Interviewer: What is the starting design, and how does it sit on its target?

The target is a nuclear transport factor 2 family protein from Agrococcus, or possibly one domain of it: MASTARDLRPDLPEPIERALSAMRDHDWAALAEVVHPDVVWHLMGSPGFSMRGRESYLWRVRLGGMGCRKPGTVLRAQETFNGRHILELEDAAGARVLDIIRLEHDLIREEWEMVLEGPRQQSIADAAR

The starting design is a 63-residue minibinder: SIKEGYQKGLIELMEDMAEAFPVQLKKDAIKRFKKVVKYFKPELRKEAEKLLKKLEKQVKKEQ

Predicted structure:
């Protein structure tokens, strides 16, 4: 595994950087190491969706990565005054997602995902093939 | 309930946005919040709409 210094984001806490690398590499055991047993994950929508528990979290991430998707490029990362970490992600189809993470004891404890902009119309058609 | 927890979590996210988000992310997220806030439980909707107005005012001032 070649993890270079250029892949590291200095404004990302180590657990989040490890989580992104694990998702990219499909290393689910490594991902589990940085996820709290009682993690809660939320997807904003109409209706929204929430899941609780590390096993459910890992299942959700794996379903998205079962040959269909990979973690997007991190466009922006910052920390809020409440200690949450905000990632703006973009995938190859142009979808932009806001991913907000709260850490507890260096583990992902709660995560909100909000689609800011869906895939472009032509990109959606290409991705669906 | 899970549904109430989800809505309260989104209100907390709106509070974080008001405190720390850059203006471009606020603008994009406001578009999404407007579509979902109207479906919140009445007591949570009132608080969410107050925060949404706060975010809109911040965006106007920061442009």
């Amino acid at each position: 595994m070649a993890s270079t210094a250029r892949d590291l984001r200095p404004d990302l806490p180590e657990p989040i950087e490890r989580a992104l690398s694990a998702m990219r590499d499909h290393d689910w055991a490594a991902l589990a190491e940085v996820v709290h047993p009682d993690v809660v994950w939320h997807l904003m929508g109409s209706p929204g969706f929430s899941m609780r528990g590390r096993e459910s979290y890992l299942w959700r991430v794996r379903l998205g990565g079962m040959g269909c998707r990979k973690p997007g490029t991190v466009l922006r990362a910052q920390e809020t005054f409440n200690g949450r970490h905000i990632l703006e992600l973009e995938d190859a189809a142009g979808a932009r997602v806001l991913d907000i993470i709260r850490l507890e004891h260096d583990l992902i404890r709660e995560e909100w995902e909000m689609v800011l902009e869906g895939p472009r119309q032509q990109s959606i058609a290409d991705a669906a093939r | 309930s899970i549904k109430e927890g989800y809505q309260k979590g989104l209100i907390e996210l709106m509070e974080d946005m008001a405190e720390a988000f850059p203006v471009q992310l606020k603008k994009d997220a406001i578009k999404r919040f407007k579509k979902v806030v109207k479906y919140f439980k009445p007591e949570l909707r009132k608080e969410a709409e107050k925060l949404l107005k706060k975010l809109e005012k911040q965006v106007k001032k920061e442009q």

Designer: It lays two helices and their connecting loop across the target's strands and neighboring loops. In the first helix, Y6, L10 and L13 meet target H42, M44 and I100, while E12 forms a salt bridge with target R84. The loop lies by target R76 and Q78, and the second helix covers target M114. Every complex here is a computed model, and every binding outcome is a prediction drawn from those models.

Interviewer: What happens with E to D at position 19, in the binder's first helix?

Designer: Predicted binding is about the same, so the starting design remains the incumbent. E19 rests against target F81, whereas the shorter D19 finds no lasting contact. Binder D28 also loses touch with target L116. Neither contact seems essential here.

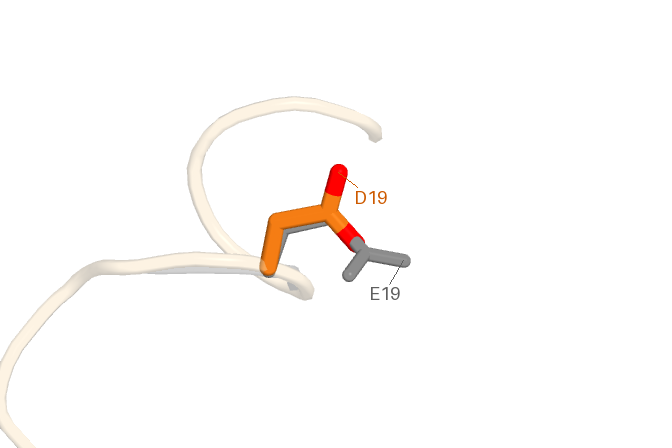
E to D at position 19, with the old binder laid onto the new pose and no target residue near enough to draw; close-ups show the old side chain in gray, the new in orange and target residues in blue. Only one of the repeated predictions is pictured each time, with dashes for its possible hydrogen bonds; some don't hold up in repeat predictions, and the text doesn't count them.

Interviewer: And D to Y at position 28, in the second helix?

Designer: That variant is predicted to bind more weakly and is dropped. D28 forms a salt bridge with target R96 and touches target L116. Tyrosine removes the negative charge, a plausible cause, but its placement is too uncertain to say more.

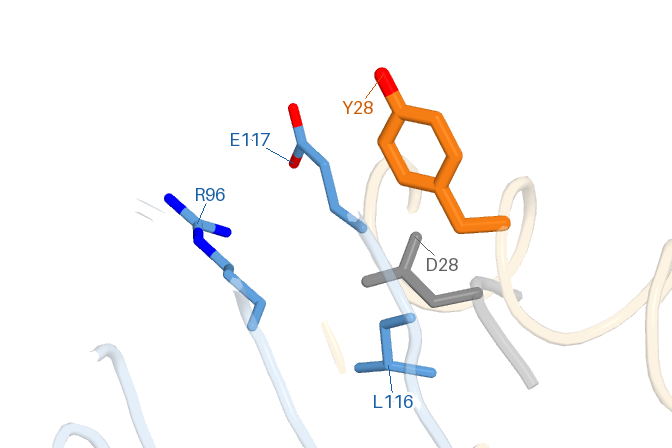
D to Y at position 28, with target R96, L116 and E117.

Interviewer: What about D to H at position 16, in the first helix?

Designer: Predicted binding hardly changes, and the incumbent stays. D16 lies against target T80 and N82 and hydrogen-bonds to the latter. The histidine variant has no reliable pose, so the contacts cannot explain this tolerance.

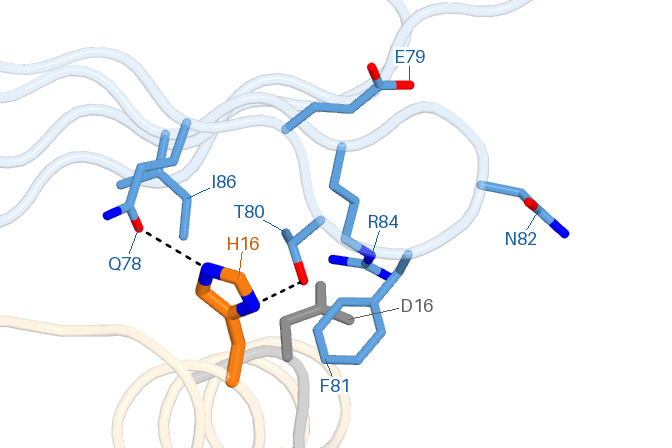
D to H at position 16, with target residues including T80, N82 and R84.

Interviewer: How does G to K at position 9, in the same helix, fare?

Designer: It is expected to reduce affinity, so glycine stays. G9 only grazes target W112. A long, charged side chain may not fit so near that ring, though the model cannot place the lysine with confidence.

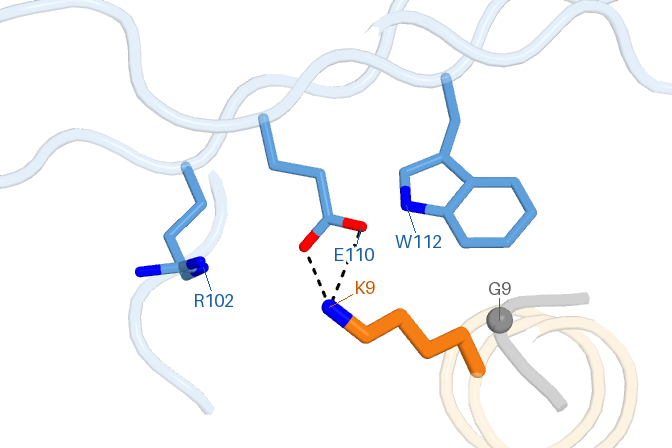
G to K at position 9, with target R102, E110 and W112.

Interviewer: In the binder's loop, what does F to N at position 21 do?

Designer: Predicted binding is much stronger, and this variant becomes the incumbent. F21 sits against target I86 and L98. N21 gives up that hydrophobic contact and hydrogen-bonds through its backbone to target Q78. Elsewhere, binder Y6 and L13 gain contact with target W112, and binder E19 with target T80. I infer that asparagine, which suits turns, lets the loop and first helix settle better.

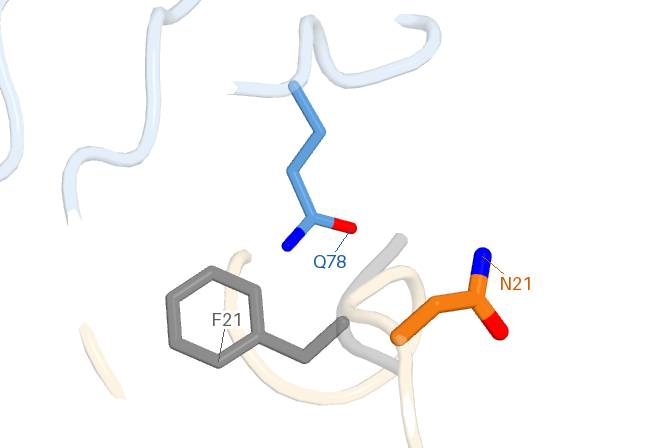
F to N at position 21, with target Q78 and the old binder laid onto the new pose.

Interviewer: What about F to A at position 33, in the second helix?

Designer: The variant is predicted to bind far worse and is discarded. F33 presses against the nonpolar side chain of target M114. Alanine probably leaves a gap there or between the binder's helices, but there is no dependable pose to confirm either.

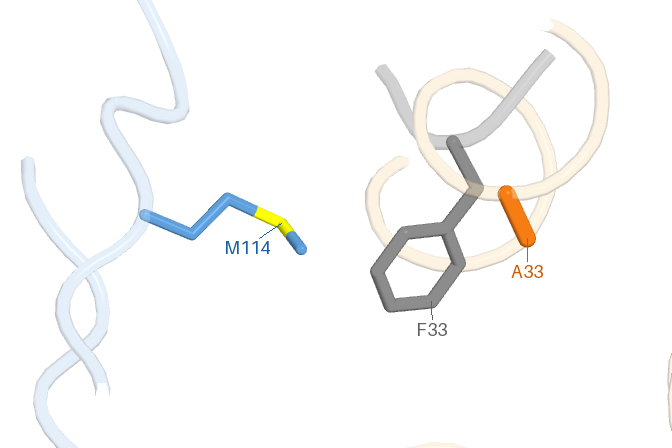
F to A at position 33, with target M114.

Interviewer: And D to Q at position 16?

Designer: That is expected to reduce affinity sharply, so aspartate stays. In this incumbent, D16 touches target T80 and forms a salt bridge with target R84, which neutral glutamine cannot make. The variant's pose is uncertain, but the bridge may be why this position matters now. D16 lacks it in the starting design, where histidine is tolerated.

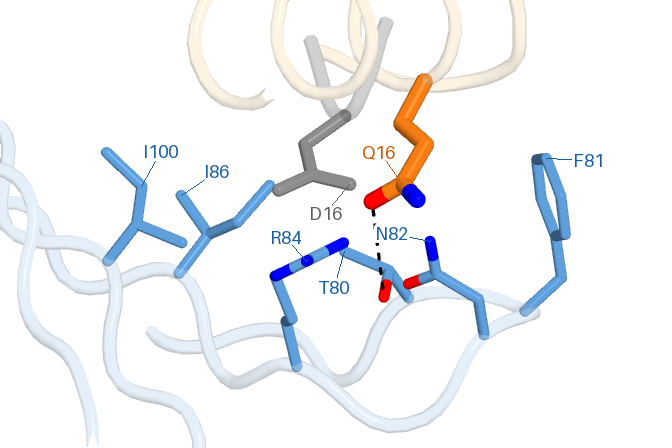
D to Q at position 16, with target residues including T80, N82 and R84.

Interviewer: With N21 in place, what does E to D at position 19 do?

Designer: Predicted binding is again essentially unchanged, and E19 is retained. The glutamate touches target T80 and F81 and hydrogen-bonds to the F81 backbone. Aspartate keeps only the packing on F81, and binder Y6 loses target W112. The extra reach of glutamate apparently adds little.

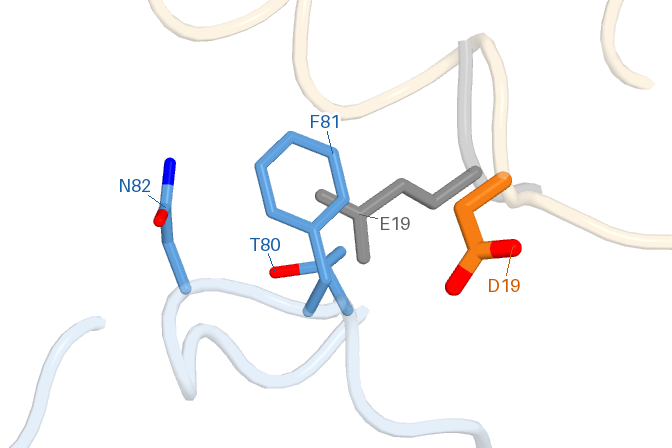
E to D at position 19, with target T80, F81 and N82.

Interviewer: How does N to V at position 21 fare?

Designer: It is predicted to bind much more weakly, so N21 remains. The incumbent has the backbone hydrogen bond to target Q78, while the valine variant cannot be positioned reliably. Valine branches close to the backbone and may resist the loop shape that asparagine allows.

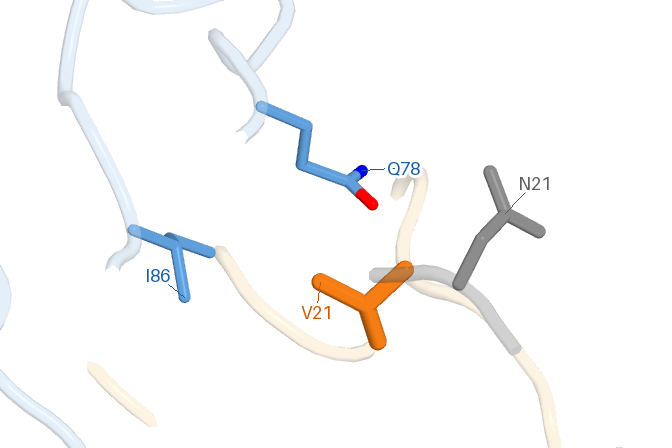
N to V at position 21, with target Q78 and I86.

Interviewer: What about D to K at position 16?

Designer: Predicted binding is far weaker, and the substitution is dropped. It replaces the acid that touches target T80 and pairs with target R84 with a positive charge. Repulsion is a reasonable inference, although the lysine's placement is unresolved.

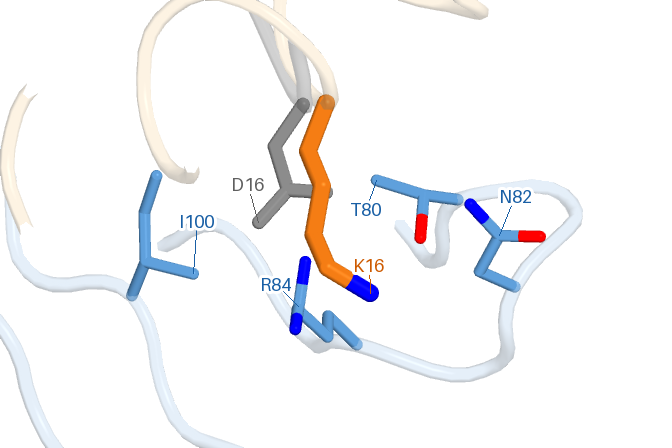
D to K at position 16, with target T80, N82, R84 and I100 and the variant laid onto the earlier design's pose.

Interviewer: In the second helix, what does R to K at position 32 do?

Designer: This substitution is expected to enhance affinity, and it joins N21 in the incumbent. R32 lies on target M114 and hydrogen-bonds to the backbone of target V115. K32 trades that bond for contact with target L116 and keeps M114. Its slimmer chain may fit these nonpolar residues better while leaving its charge in water. The gain comes even though binder L13 loses target M44 and binder L25 loses target L98.

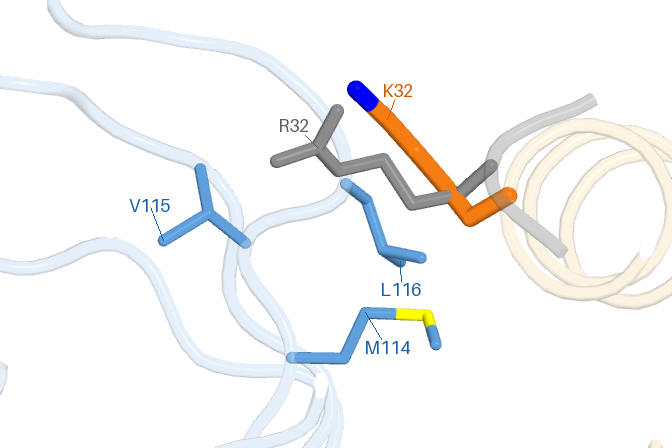
R to K at position 32, with target M114, V115 and L116.

Interviewer: Further along that helix, what about Y to D at position 39?

Designer: The variant is predicted to bind more tightly and becomes the incumbent. Y39 leans on target S46, whereas D39 hydrogen-bonds to it, and the bond from the backbone of binder K35 to S46 disappears. A small carboxylate seems a better partner for this loop serine than an aromatic ring.

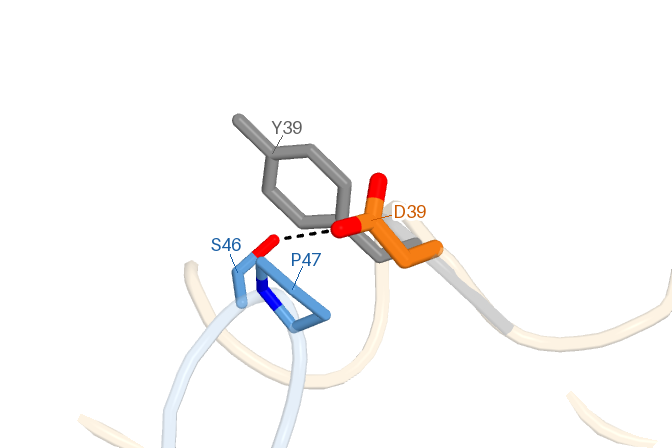
Y to D at position 39, with target S46 and P47.

Interviewer: On that incumbent, what happens with N to V at position 21?

Designer: Predicted binding is again much weaker, and asparagine stays. V21 contacts target I86, and the backbone bond to target Q78 passes from position 21 to binder A20, echoing the starting design. Binder Y6 gains target M44 and binder L25 regains target L98, but binder L13 and E19 lose target R84 and T80, respectively. Both phenylalanine and valine reach I86, and both seem to hold the loop in a less favorable arrangement.

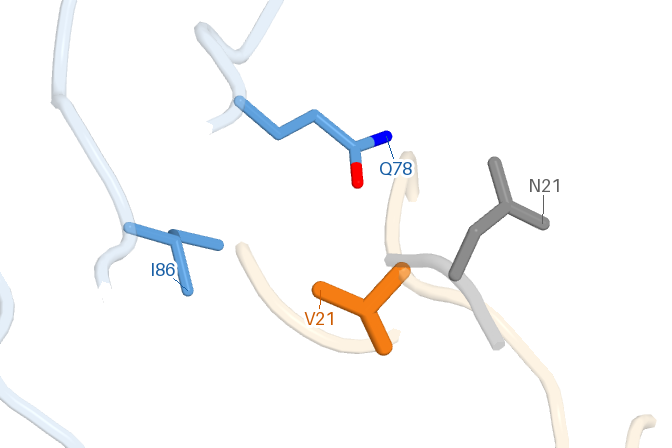
N to V at position 21, with target Q78 and I86.

Interviewer: What about L to M at position 13, in the first helix?

Designer: A large drop in affinity is predicted, so leucine stays. L13 nestles against target R84, I100 and W112. M13 keeps I100 and W112 but leaves R84 for target L98 and M114, while binder Y6 and L10 both lose W112. The longer side chain may reach further at the expense of its neighbors' fit.

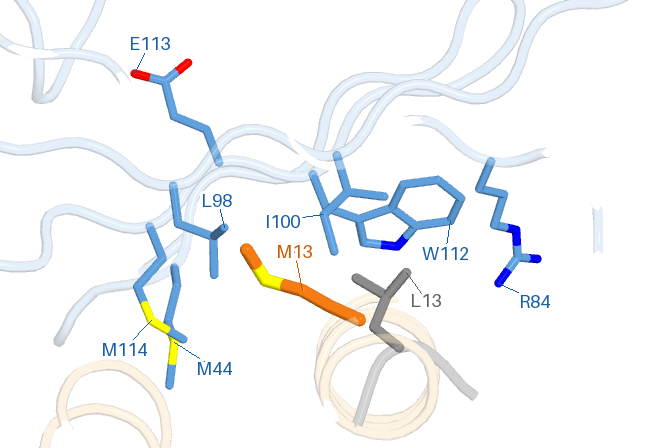
L to M at position 13, with target residues including R84, L98, I100, W112 and M114.

Interviewer: And D to K at position 16, with K32 and D39 present?

Designer: It too is predicted to bind far worse and is set aside. D16 touches target T80, hydrogen-bonds to target N82 and pairs with target R84. K16 abandons these for contact with target F81, and binder E19 loses T80. As with glutamine, losing the salt bridge is a likely cause.

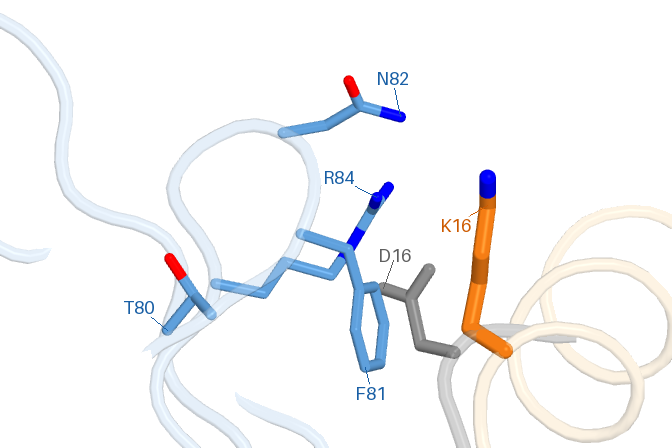
D to K at position 16, with target T80, F81, N82 and R84.

Interviewer: How does L to Y at position 10, in the first helix, fare?

Designer: Predicted binding is much weaker, so the incumbent stands. L10 lies against target M44 and W112. Y10 keeps M44 but swaps W112 for target M114. Binder L25 gains target L98, yet binder Y6 loses W112, binder F33 loses M114, and binder D39 loses its bond to target S46. The larger ring appears to unsettle the fit of both helices.

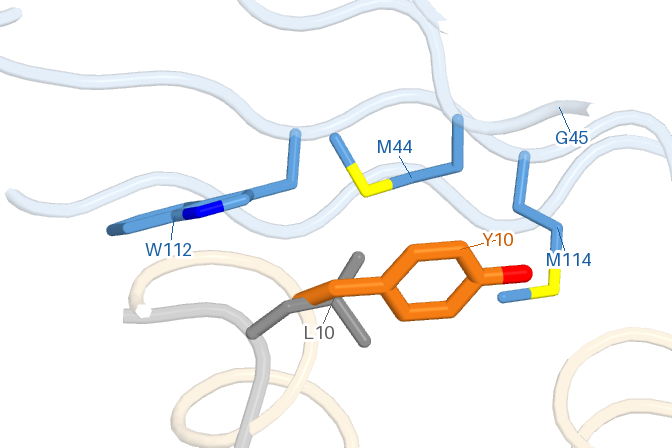
L to Y at position 10, with target M44, G45, W112 and M114.

Interviewer: What does K to L at position 32 do?

Designer: It is expected to reduce affinity greatly, so K32 is kept. Lysine spans target M114 and L116, while leucine contacts target L98 and M114, and the binder shifts. Binder M17 loses L98, and binder E19 loses target T80 and its bond to the backbone of target F81. Since arginine and lysine both fare better, a long chain with a charged tip seems to suit this spot.

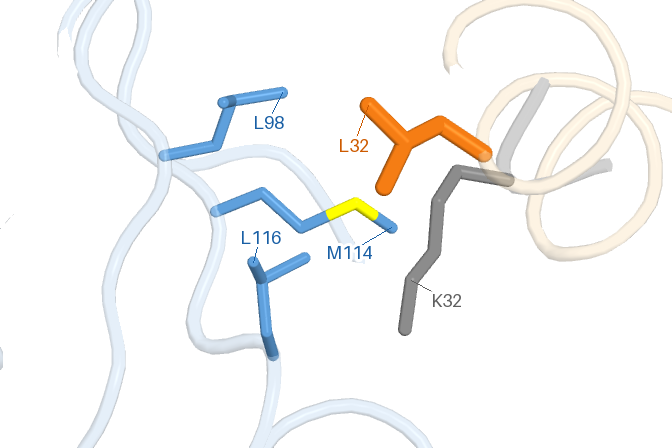
K to L at position 32, with target L98, M114 and L116 and the old binder laid onto the new pose.

Interviewer: Which design is best overall?

Designer: The one carrying F to N at position 21, R to K at position 32 and Y to D at position 39. It is predicted to bind far better than the start, and its modeled interface is confident.

Its sequence is: SIKEGYQKGLIELMEDMAEANPVQLKKDAIKKFKKVVKDFKPELRKEAEKLLKKLEKQVKKEQ

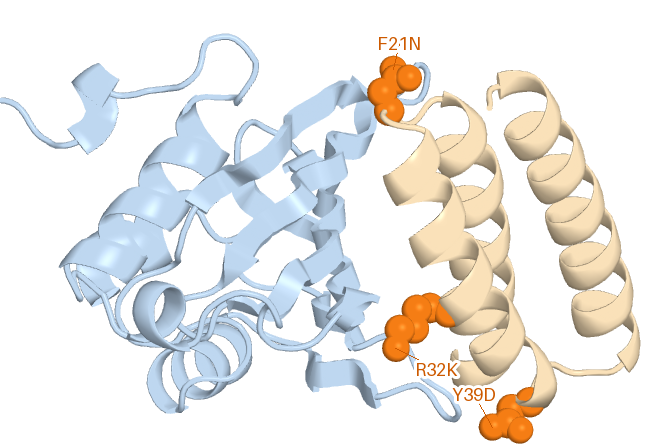
The whole final complex, with the target in pale blue, the binder in pale orange and the side chains that differ from the start as orange spheres.

Interviewer: What does this target want from a binder?

Designer: The predictions favor a closely fitted hydrophobic center. Binder Y6, L10 and L13 gather around target W112, with leucine preferred at 10 and 13, and the large ring of binder F33 covers target M114. Around that center, they favor acids at binder positions 16 and 28, facing target R84 and R96, and aspartate at 39 for target S46. Asparagine suits binder position 21, by target Q78, and lysine suits 32, along target M114 and L116. Binder position 19 accepts either acid.

On the binder, the predictions argue against lysine at 9, tyrosine at 10 or 28, methionine at 13, glutamine or lysine at 16, phenylalanine or valine at 21, leucine at 32 and alanine at 33. Extra hydrophobic contact appears to be a poor trade when it disturbs how the helices and loop sit.